Substitutions in an antibody Fv designed against an AlpA family phage regulatory protein

The target is an AlpA family phage regulatory protein from Pseudomonadota.

Target sequence: MNSLPATDGGSPRVIFIEQLADLIGKTPATIRTFVSKAQYRHLIPPPFKMPHSRRLCWYEHEVFAWIEQSHRGQQ

Starting Fv, with each chain numbered sequentially: VH: EVQLVESGGGLVQPGGSLRLSCAASGFTFSYYYLNWVRQAPGKGLEWVGQIRTKLSSYTTHYAESVKGRFTISRDDSKNSLYLQMNSLKTEDTAVYYCARMLILTSRNLYWGQGTTVTVSS VL: DIVMTQTPLSLSVTPGQPASISCKSSQSLVNILGDNLLNWVLQKPGQSPQRLIYEASNRASGVPDRFSGSGSGTDFTLKISRVEAEDVGVYYCMQSYNLLTFGQGTKLEIK

Folding the sequences together gives this model.
Amino acid sequence: MNSLPATDGGSPRVIFIEQLADLIGKTPATIRTFVSKAQYRHLIPPPFKMPHSRRLCWYEHEVFAWIEQSHRGQQ
Amino acid sequence: EVQLVESGGGLVQPGGSLRLSCAASGFTFSYYYLNWVRQAPGKGLEWVGQIRTKLSSYTTHYAESVKGRFTISRDDSKNSLYLQMNSLKTEDTAVYYCARMLILTSRNLYWGQGTTVTVSS
Amino acid sequence: DIVMTQTPLSLSVTPGQPASISCKSSQSLVNILGDNLLNWVLQKPGQSPQRLIYEASNRASGVPDRFSGSGSGTDFTLKISRVEAEDVGVYYCMQSYNLLTFGQGTKLEIK
């Protein structure tokens, strides 16, 4: 069952590896590698895990803030 | 299915105004930077301007040829992008496309079928 | 502003022969993830432009494997291994590193 965390409003939205993959142009496998190896961890926004879950999560607004900061570093 | 549908093109006299719309569906509209791109008859593709996301404060950028005359806006609740064109000139005659993009990847780059603007007496 | 320069501007090719188009940018298109934000677009006669290659070397969905892209930094190449009649049109390179900028276009014709 594939569900998108498409909720909005006052609570932060959570996105998962498939959505991050689309936003930064890397495969989920590459993202898992970046998470697992310290030398690559700076190439993705830092994930978190929910209690009682091993699923990698990101807050949507933190992903976009990270992307925007990365874009400004290119200018 | 991803769709971007431009509308509002037509015939207008020099000095006139026209508002183009772009209706989006099949993707999370608020995630994307949006662009207007145009192609004059027999000419190449030309970038017109860009509007960024809410998290980037909806900042806009314009090609020098349209700055001060064109205004880009978006309404994320309606999945719509707009181009307000004022003080139109004959050189603004073109097919206008709306295009979505992301900043770290171009894998999701996509544009619509275009709408035709003709500026003539 | 990033300037994109294509060569040649016109290309006439015998069917079944290879074709090659060059694109040069005025500055590096490599982002912080190491990806080249250079795209190739084809506009067939009477049609809207359509994406061929993204990030220098990745074919868009539905694009035949006779099309390939290569290059990095400022120098990029689109190759067609065996030109077919349906490949006629104008090819644009386009950078998406900072805003969007198009090359002048390369018109491909069949001899």

Every structure described here, and every gain, loss or lack of change in binding, is computed rather than measured.

The first mutant carries light-chain Y97R in CDR-L3, where the tyrosine rests against target Q74 and hydrogen-bonds to its backbone. With Y97R, the predicted hold on the target tightens, and the substitution is kept. The arginine only grazes target H71 and Q74 in this model, so its contacts do not explain the gain.

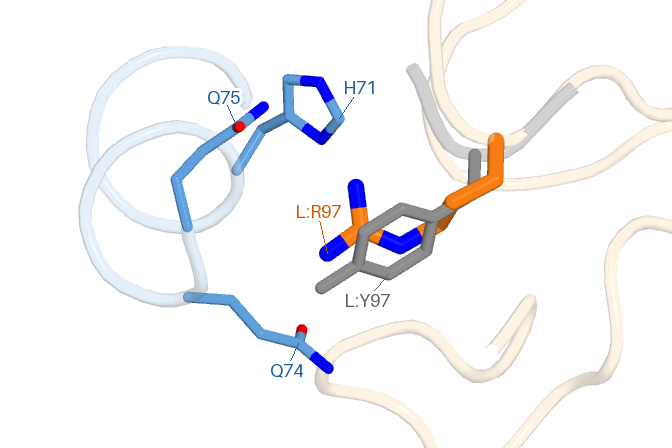
Light-chain Y97R near target H71, Q74 and Q75, with the old side chain gray, the new one orange and target residues blue. Dashes in these pictures mark polar contacts in a single prediction; the text goes by what most predictions agree on, which may be fewer bonds.

Heavy-chain L55A shortens a CDR-H2 leucine that touches target F64, A65 and E68. The mutant shows improved predicted binding and becomes the best design so far. Alanine keeps only the contact with F64, which suggests that the leucine's other contacts are dispensable.

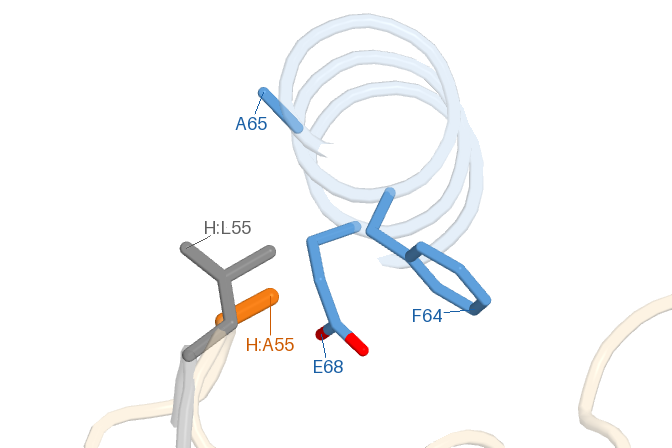
Heavy-chain L55A with target F64, A65 and E68.

Heavy-chain Y31Q replaces a CDR-H1 tyrosine that lies against target L23, E60 and F64 and hydrogen-bonds to E60. Computed binding is far weaker, so the tyrosine stays. Glutamine still bonds to E60 and touches F64, but it loses L23. The broad aromatic ring probably supplies packing that a hydrogen bond cannot replace.

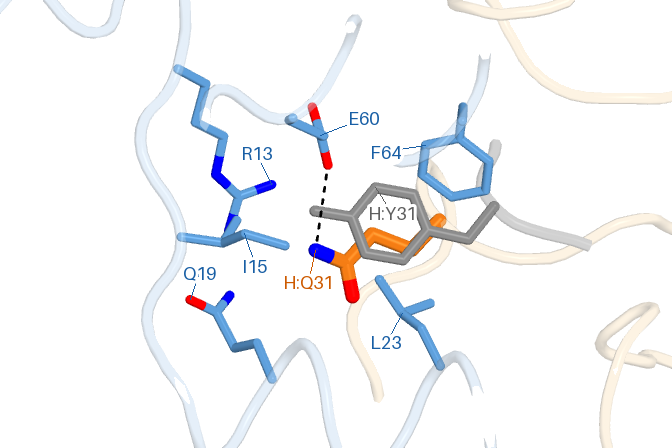
Heavy-chain Y31Q among target residues including L23, E60 and F64.

Heavy-chain L102H alters a CDR-H3 leucine in contact with target L23. Against the best design so far, this mutant is predicted to bind much more weakly and is dropped. Histidine still touches L23 and adds a hydrogen bond to its backbone, while heavy-chain A55 shifts from target F64 to E68. A polar ring seems a poor partner for the nonpolar side chain of L23.

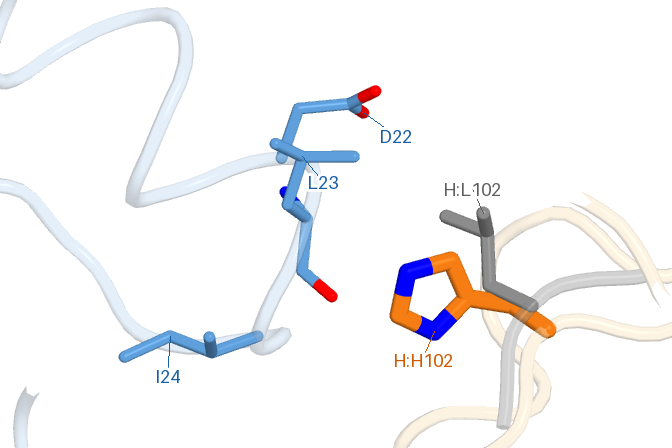
Heavy-chain L102H beside target D22, L23 and I24.

Heavy-chain I103P changes the next residue, an isoleucine nestled against target I67 and H71. The modelled hold tightens, and I103P joins light-chain Y97R and heavy-chain L55A in the best design so far. Proline keeps both contacts. Heavy-chain Y33 gains packing and a hydrogen bond with target H71, and heavy-chain T53 takes over from S56 in bonding to target E68. Proline restricts the backbone, so it may settle the loop into a shape that suits its neighbours.

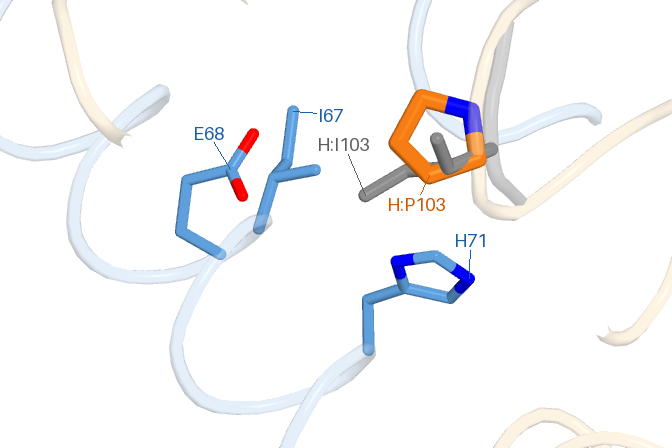
Heavy-chain I103P with target I67, E68 and H71.

Heavy-chain A55F puts an aromatic ring in place of the alanine touching target F64. The mutant shows essentially unchanged predicted binding, and alanine is retained. Phenylalanine reaches target E60 as well as F64, but hydrogen bonds from heavy-chain T53 and R107 are lost, perhaps offsetting the added contact. Since a large ring is tolerated, size alone cannot explain why leucine does worse here.

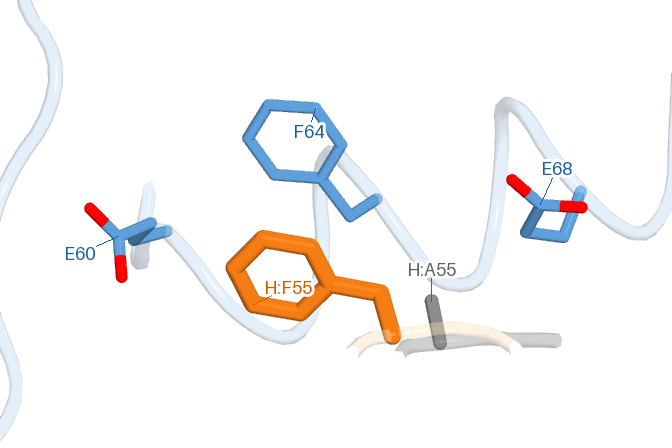
Heavy-chain A55F near target E60, F64 and E68.

Heavy-chain L102V trades the leucine on target L23 for a shorter nonpolar residue. Computed binding is far weaker, and leucine remains. Valine still touches L23, but heavy-chain Y31 loses its contact with that residue and its bond to target E60. Together with the histidine result, this suggests that the site needs leucine's reach and shape as well as its nonpolar character.

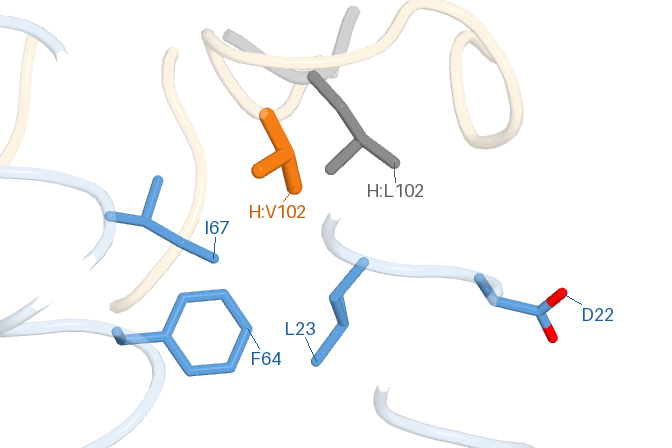
Heavy-chain L102V with target D22, L23, F64 and I67.

Heavy-chain L104H replaces a CDR-H3 leucine seated against target W66, I67 and H71. Compared with the best design so far, the mutant is expected to bind far more weakly and is set aside. Histidine hydrogen-bonds to target S70 and the I67 backbone but no longer touches W66, and heavy-chain Y31 again loses contacts. The new bonds apparently cannot repay the lost hydrophobic packing.

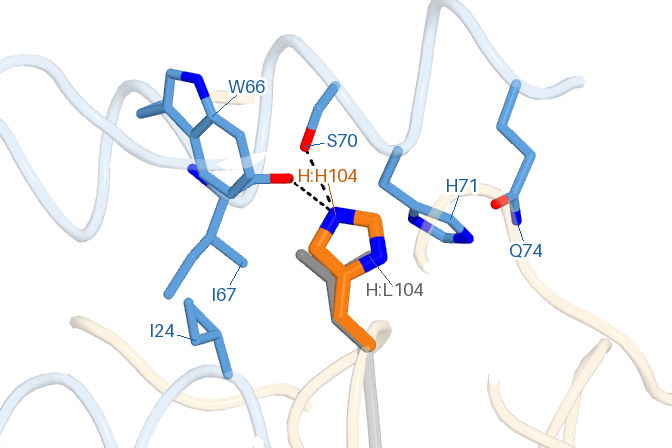
Heavy-chain L104H among target residues including W66, I67, S70 and H71.

Light-chain R97T revisits the arginine, which in the best design so far touches target Q74, bonds to the Q74 backbone and uses its own backbone to bond to target H71. With threonine, the predicted hold is about the same, so arginine stays. Only the bond to H71 survives. The earlier gain may therefore owe more to removing tyrosine than to adding arginine.

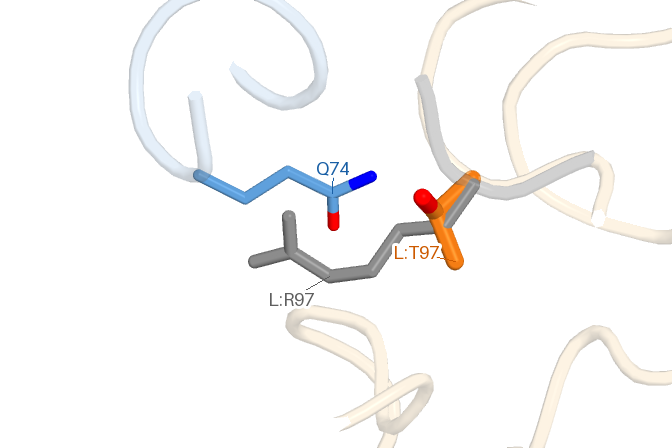
Light-chain R97T beside target Q74.

Light-chain N31Q lengthens a CDR-L1 asparagine that just brushes target Q74. The mutant shows similar predicted binding and is not adopted. Glutamine makes only glancing contact with target I24 and Q74, consistent with a position at the edge of the interface where either amide fits.

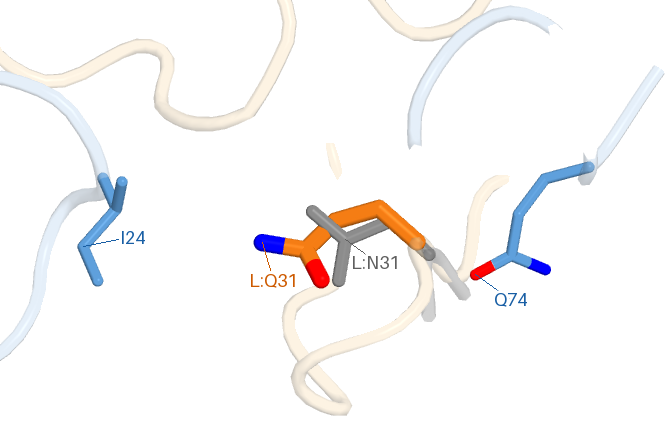
Light-chain N31Q with target I24 and Q74.

Heavy-chain P103E exchanges the proline on target I67 and H71 for an acidic residue. Computed binding is weaker, so proline is kept. Glutamate touches both residues and hydrogen-bonds to H71, but heavy-chain Y33 loses its packing against target E68 and H71, and heavy-chain T53 loses its bond to E68. This supports the idea that proline helps by organizing the surrounding contacts.

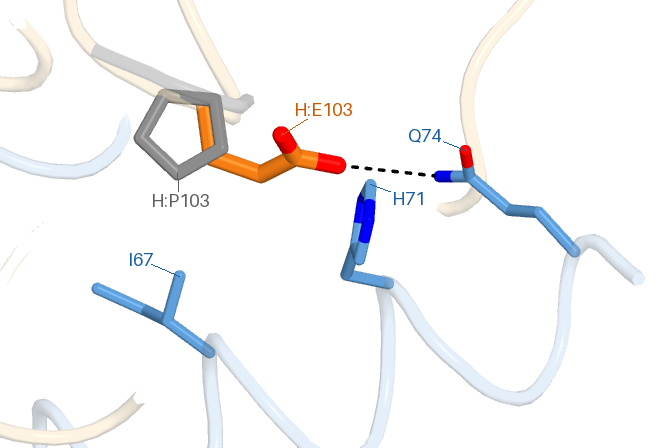
Heavy-chain P103E near target I67, H71 and Q74.

Heavy-chain T53N changes the CDR-H2 threonine that hydrogen-bonds to target E68. The mutant and the best design so far are predicted to bind about equally, and threonine stays. Asparagine merely skims target F64, and both it and heavy-chain Y33 lack a bond to E68. These particular hydrogen bonds appear to contribute little on balance.

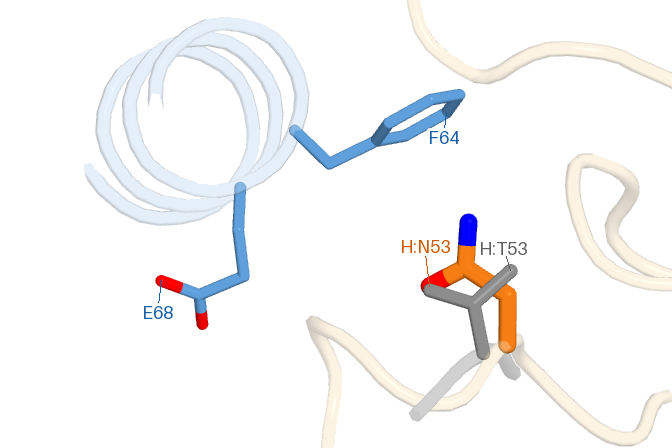
Heavy-chain T53N with target F64 and E68.

Light-chain N31F places a ring where asparagine lightly touches target Q74. The modelled hold loosens, and the substitution is discarded. Phenylalanine lies against target H71 and Q74, while heavy-chain P103 loses H71 and heavy-chain L104 loses target W66. The ring seems to make its contacts at the expense of CDR-H3, a cost that glutamine avoids.

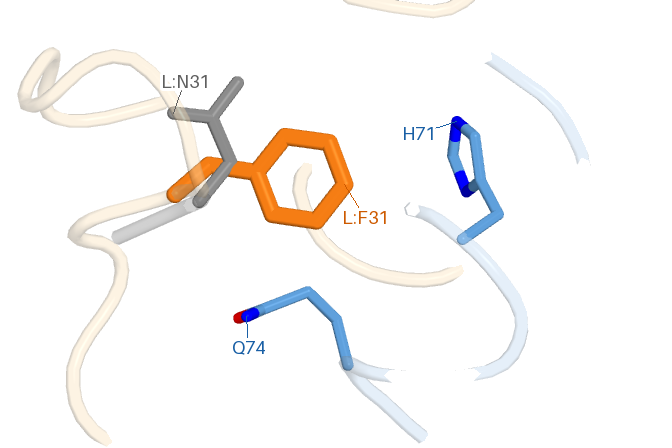
Light-chain N31F beside target H71 and Q74.

Heavy-chain T105Y enlarges a CDR-H3 threonine that sits against target I24 and G25. The mutant shows greatly reduced predicted binding, so threonine remains. Tyrosine touches target I24 and K26 but leaves G25, and light-chain L33 loses its contact with I24. The ring probably crowds a spot where both antibody chains approach the target closely.

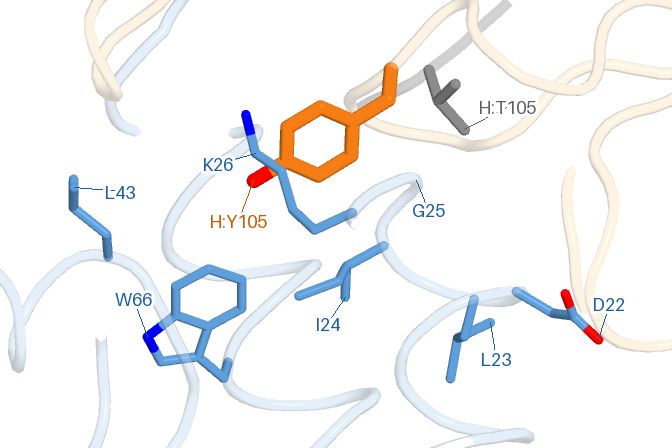
Heavy-chain T105Y among target residues including I24, G25 and K26.

Light-chain D35W replaces a CDR-L1 aspartate that forms a salt bridge with target K26. Computed binding is far weaker, and aspartate is retained. The mutant cannot be placed reliably on the target, so its contacts are unknown. Lost charge pairing and added bulk are both plausible causes.

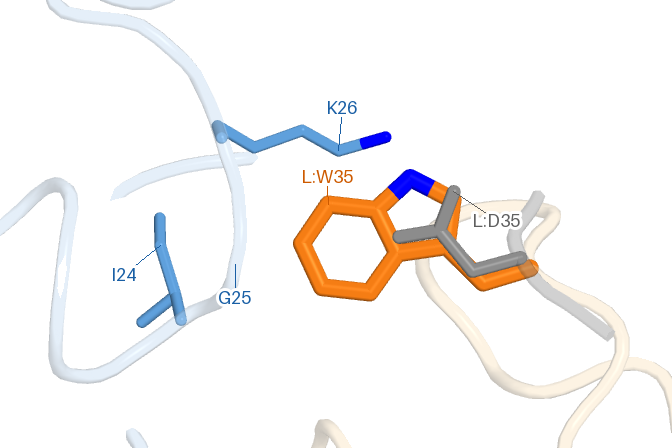
Light-chain D35W laid onto the earlier design's pose, with target I24, G25 and K26.

Light-chain D35Q swaps the same partner of target K26 for a neutral amide. Relative to the best design so far, this mutant is predicted to bind much more weakly and is also dropped. Glutamine bonds to the backbones of target I24 and G25, but the salt bridge is gone. Two very different neutral residues fare badly, which points to the negative charge as the important feature.

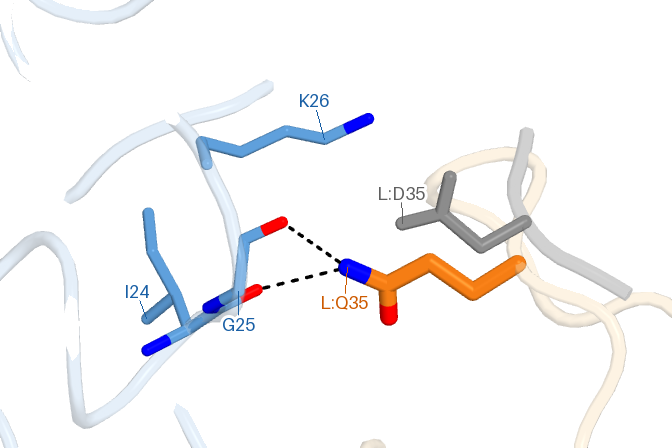
Light-chain D35Q with target I24, G25 and K26.

Heavy-chain T53S removes a methyl group from the threonine bonded to target E68. The predicted hold loosens sharply, so threonine stays. Serine keeps the bond, but heavy-chain Y31 loses target L23 and its bond to target E60, and heavy-chain A55 loses target F64. Asparagine gives up the E68 bond without such losses, so this position may matter mainly for placing the neighbouring residues. Why serine disturbs them is unclear.

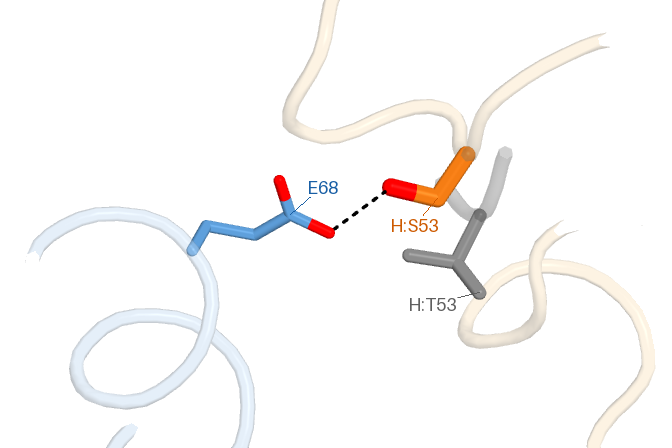
Heavy-chain T53S beside target E68.

Heavy-chain R107K replaces a CDR-H3 arginine that bonds to the backbone of target A21 and forms a salt bridge with target D22. The mutant shows about the same predicted binding, and arginine is kept. Lysine makes no lasting contact with the target, suggesting that the arginine's interactions add little, although both residues supply a positive charge.

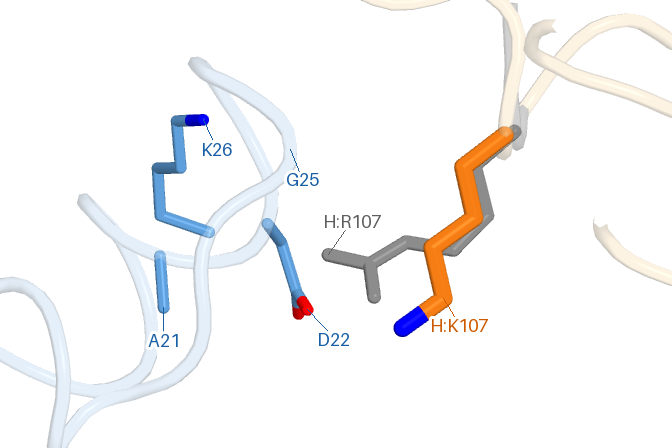
Heavy-chain R107K near target A21, D22, G25 and K26.

The best design overall combines light-chain Y97R with heavy-chain L55A and I103P. It is predicted to bind far better than the starting Fv, and its interface is modelled with confidence.

Final design: VH: EVQLVESGGGLVQPGGSLRLSCAASGFTFSYYYLNWVRQAPGKGLEWVGQIRTKASSYTTHYAESVKGRFTISRDDSKNSLYLQMNSLKTEDTAVYYCARMLPLTSRNLYWGQGTTVTVSS VL: DIVMTQTPLSLSVTPGQPASISCKSSQSLVNILGDNLLNWVLQKPGQSPQRLIYEASNRASGVPDRFSGSGSGTDFTLKISRVEAEDVGVYYCMQSRNLLTFGQGTKLEIK

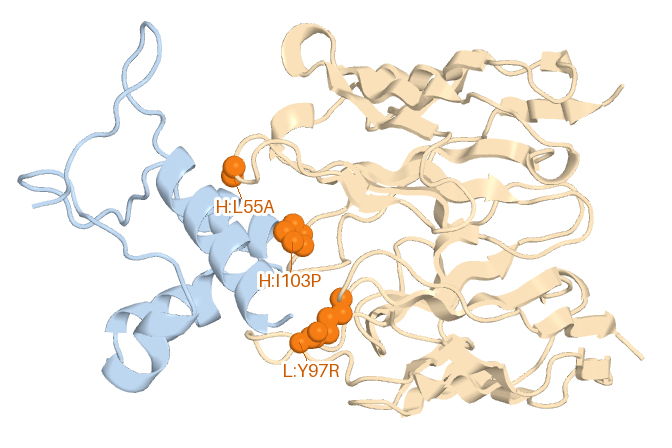
The whole final complex, with the target pale blue, the binder pale orange and side chains that differ from the start as orange spheres.

Against this target, the predictions favor closely fitted packing over target L23, I24, F64, W66 and I67. On the heavy chain, that means an aromatic tyrosine at 31, leucines at 102 and 104, proline at 103 and a compact threonine at 105. On the light chain, they favor an acidic residue at 35 to pair with target K26. There is more freedom elsewhere: heavy-chain 55 accepts alanine or phenylalanine, heavy-chain 53 threonine or asparagine, heavy-chain 107 arginine or lysine, light-chain 97 arginine or threonine, and light-chain 31 either amide.

The predictions disfavor polar replacements at heavy-chain 31, 102, 103 and 104, even when these form hydrogen bonds. They also disfavor aromatic bulk at heavy-chain 105 or light-chain 31, and loss of the charge at light-chain 35. Even conservative trims such as heavy-chain L102V and T53S are costly in these models, so a substitution is best judged by its effect on the neighbouring packing as well as by its own contacts.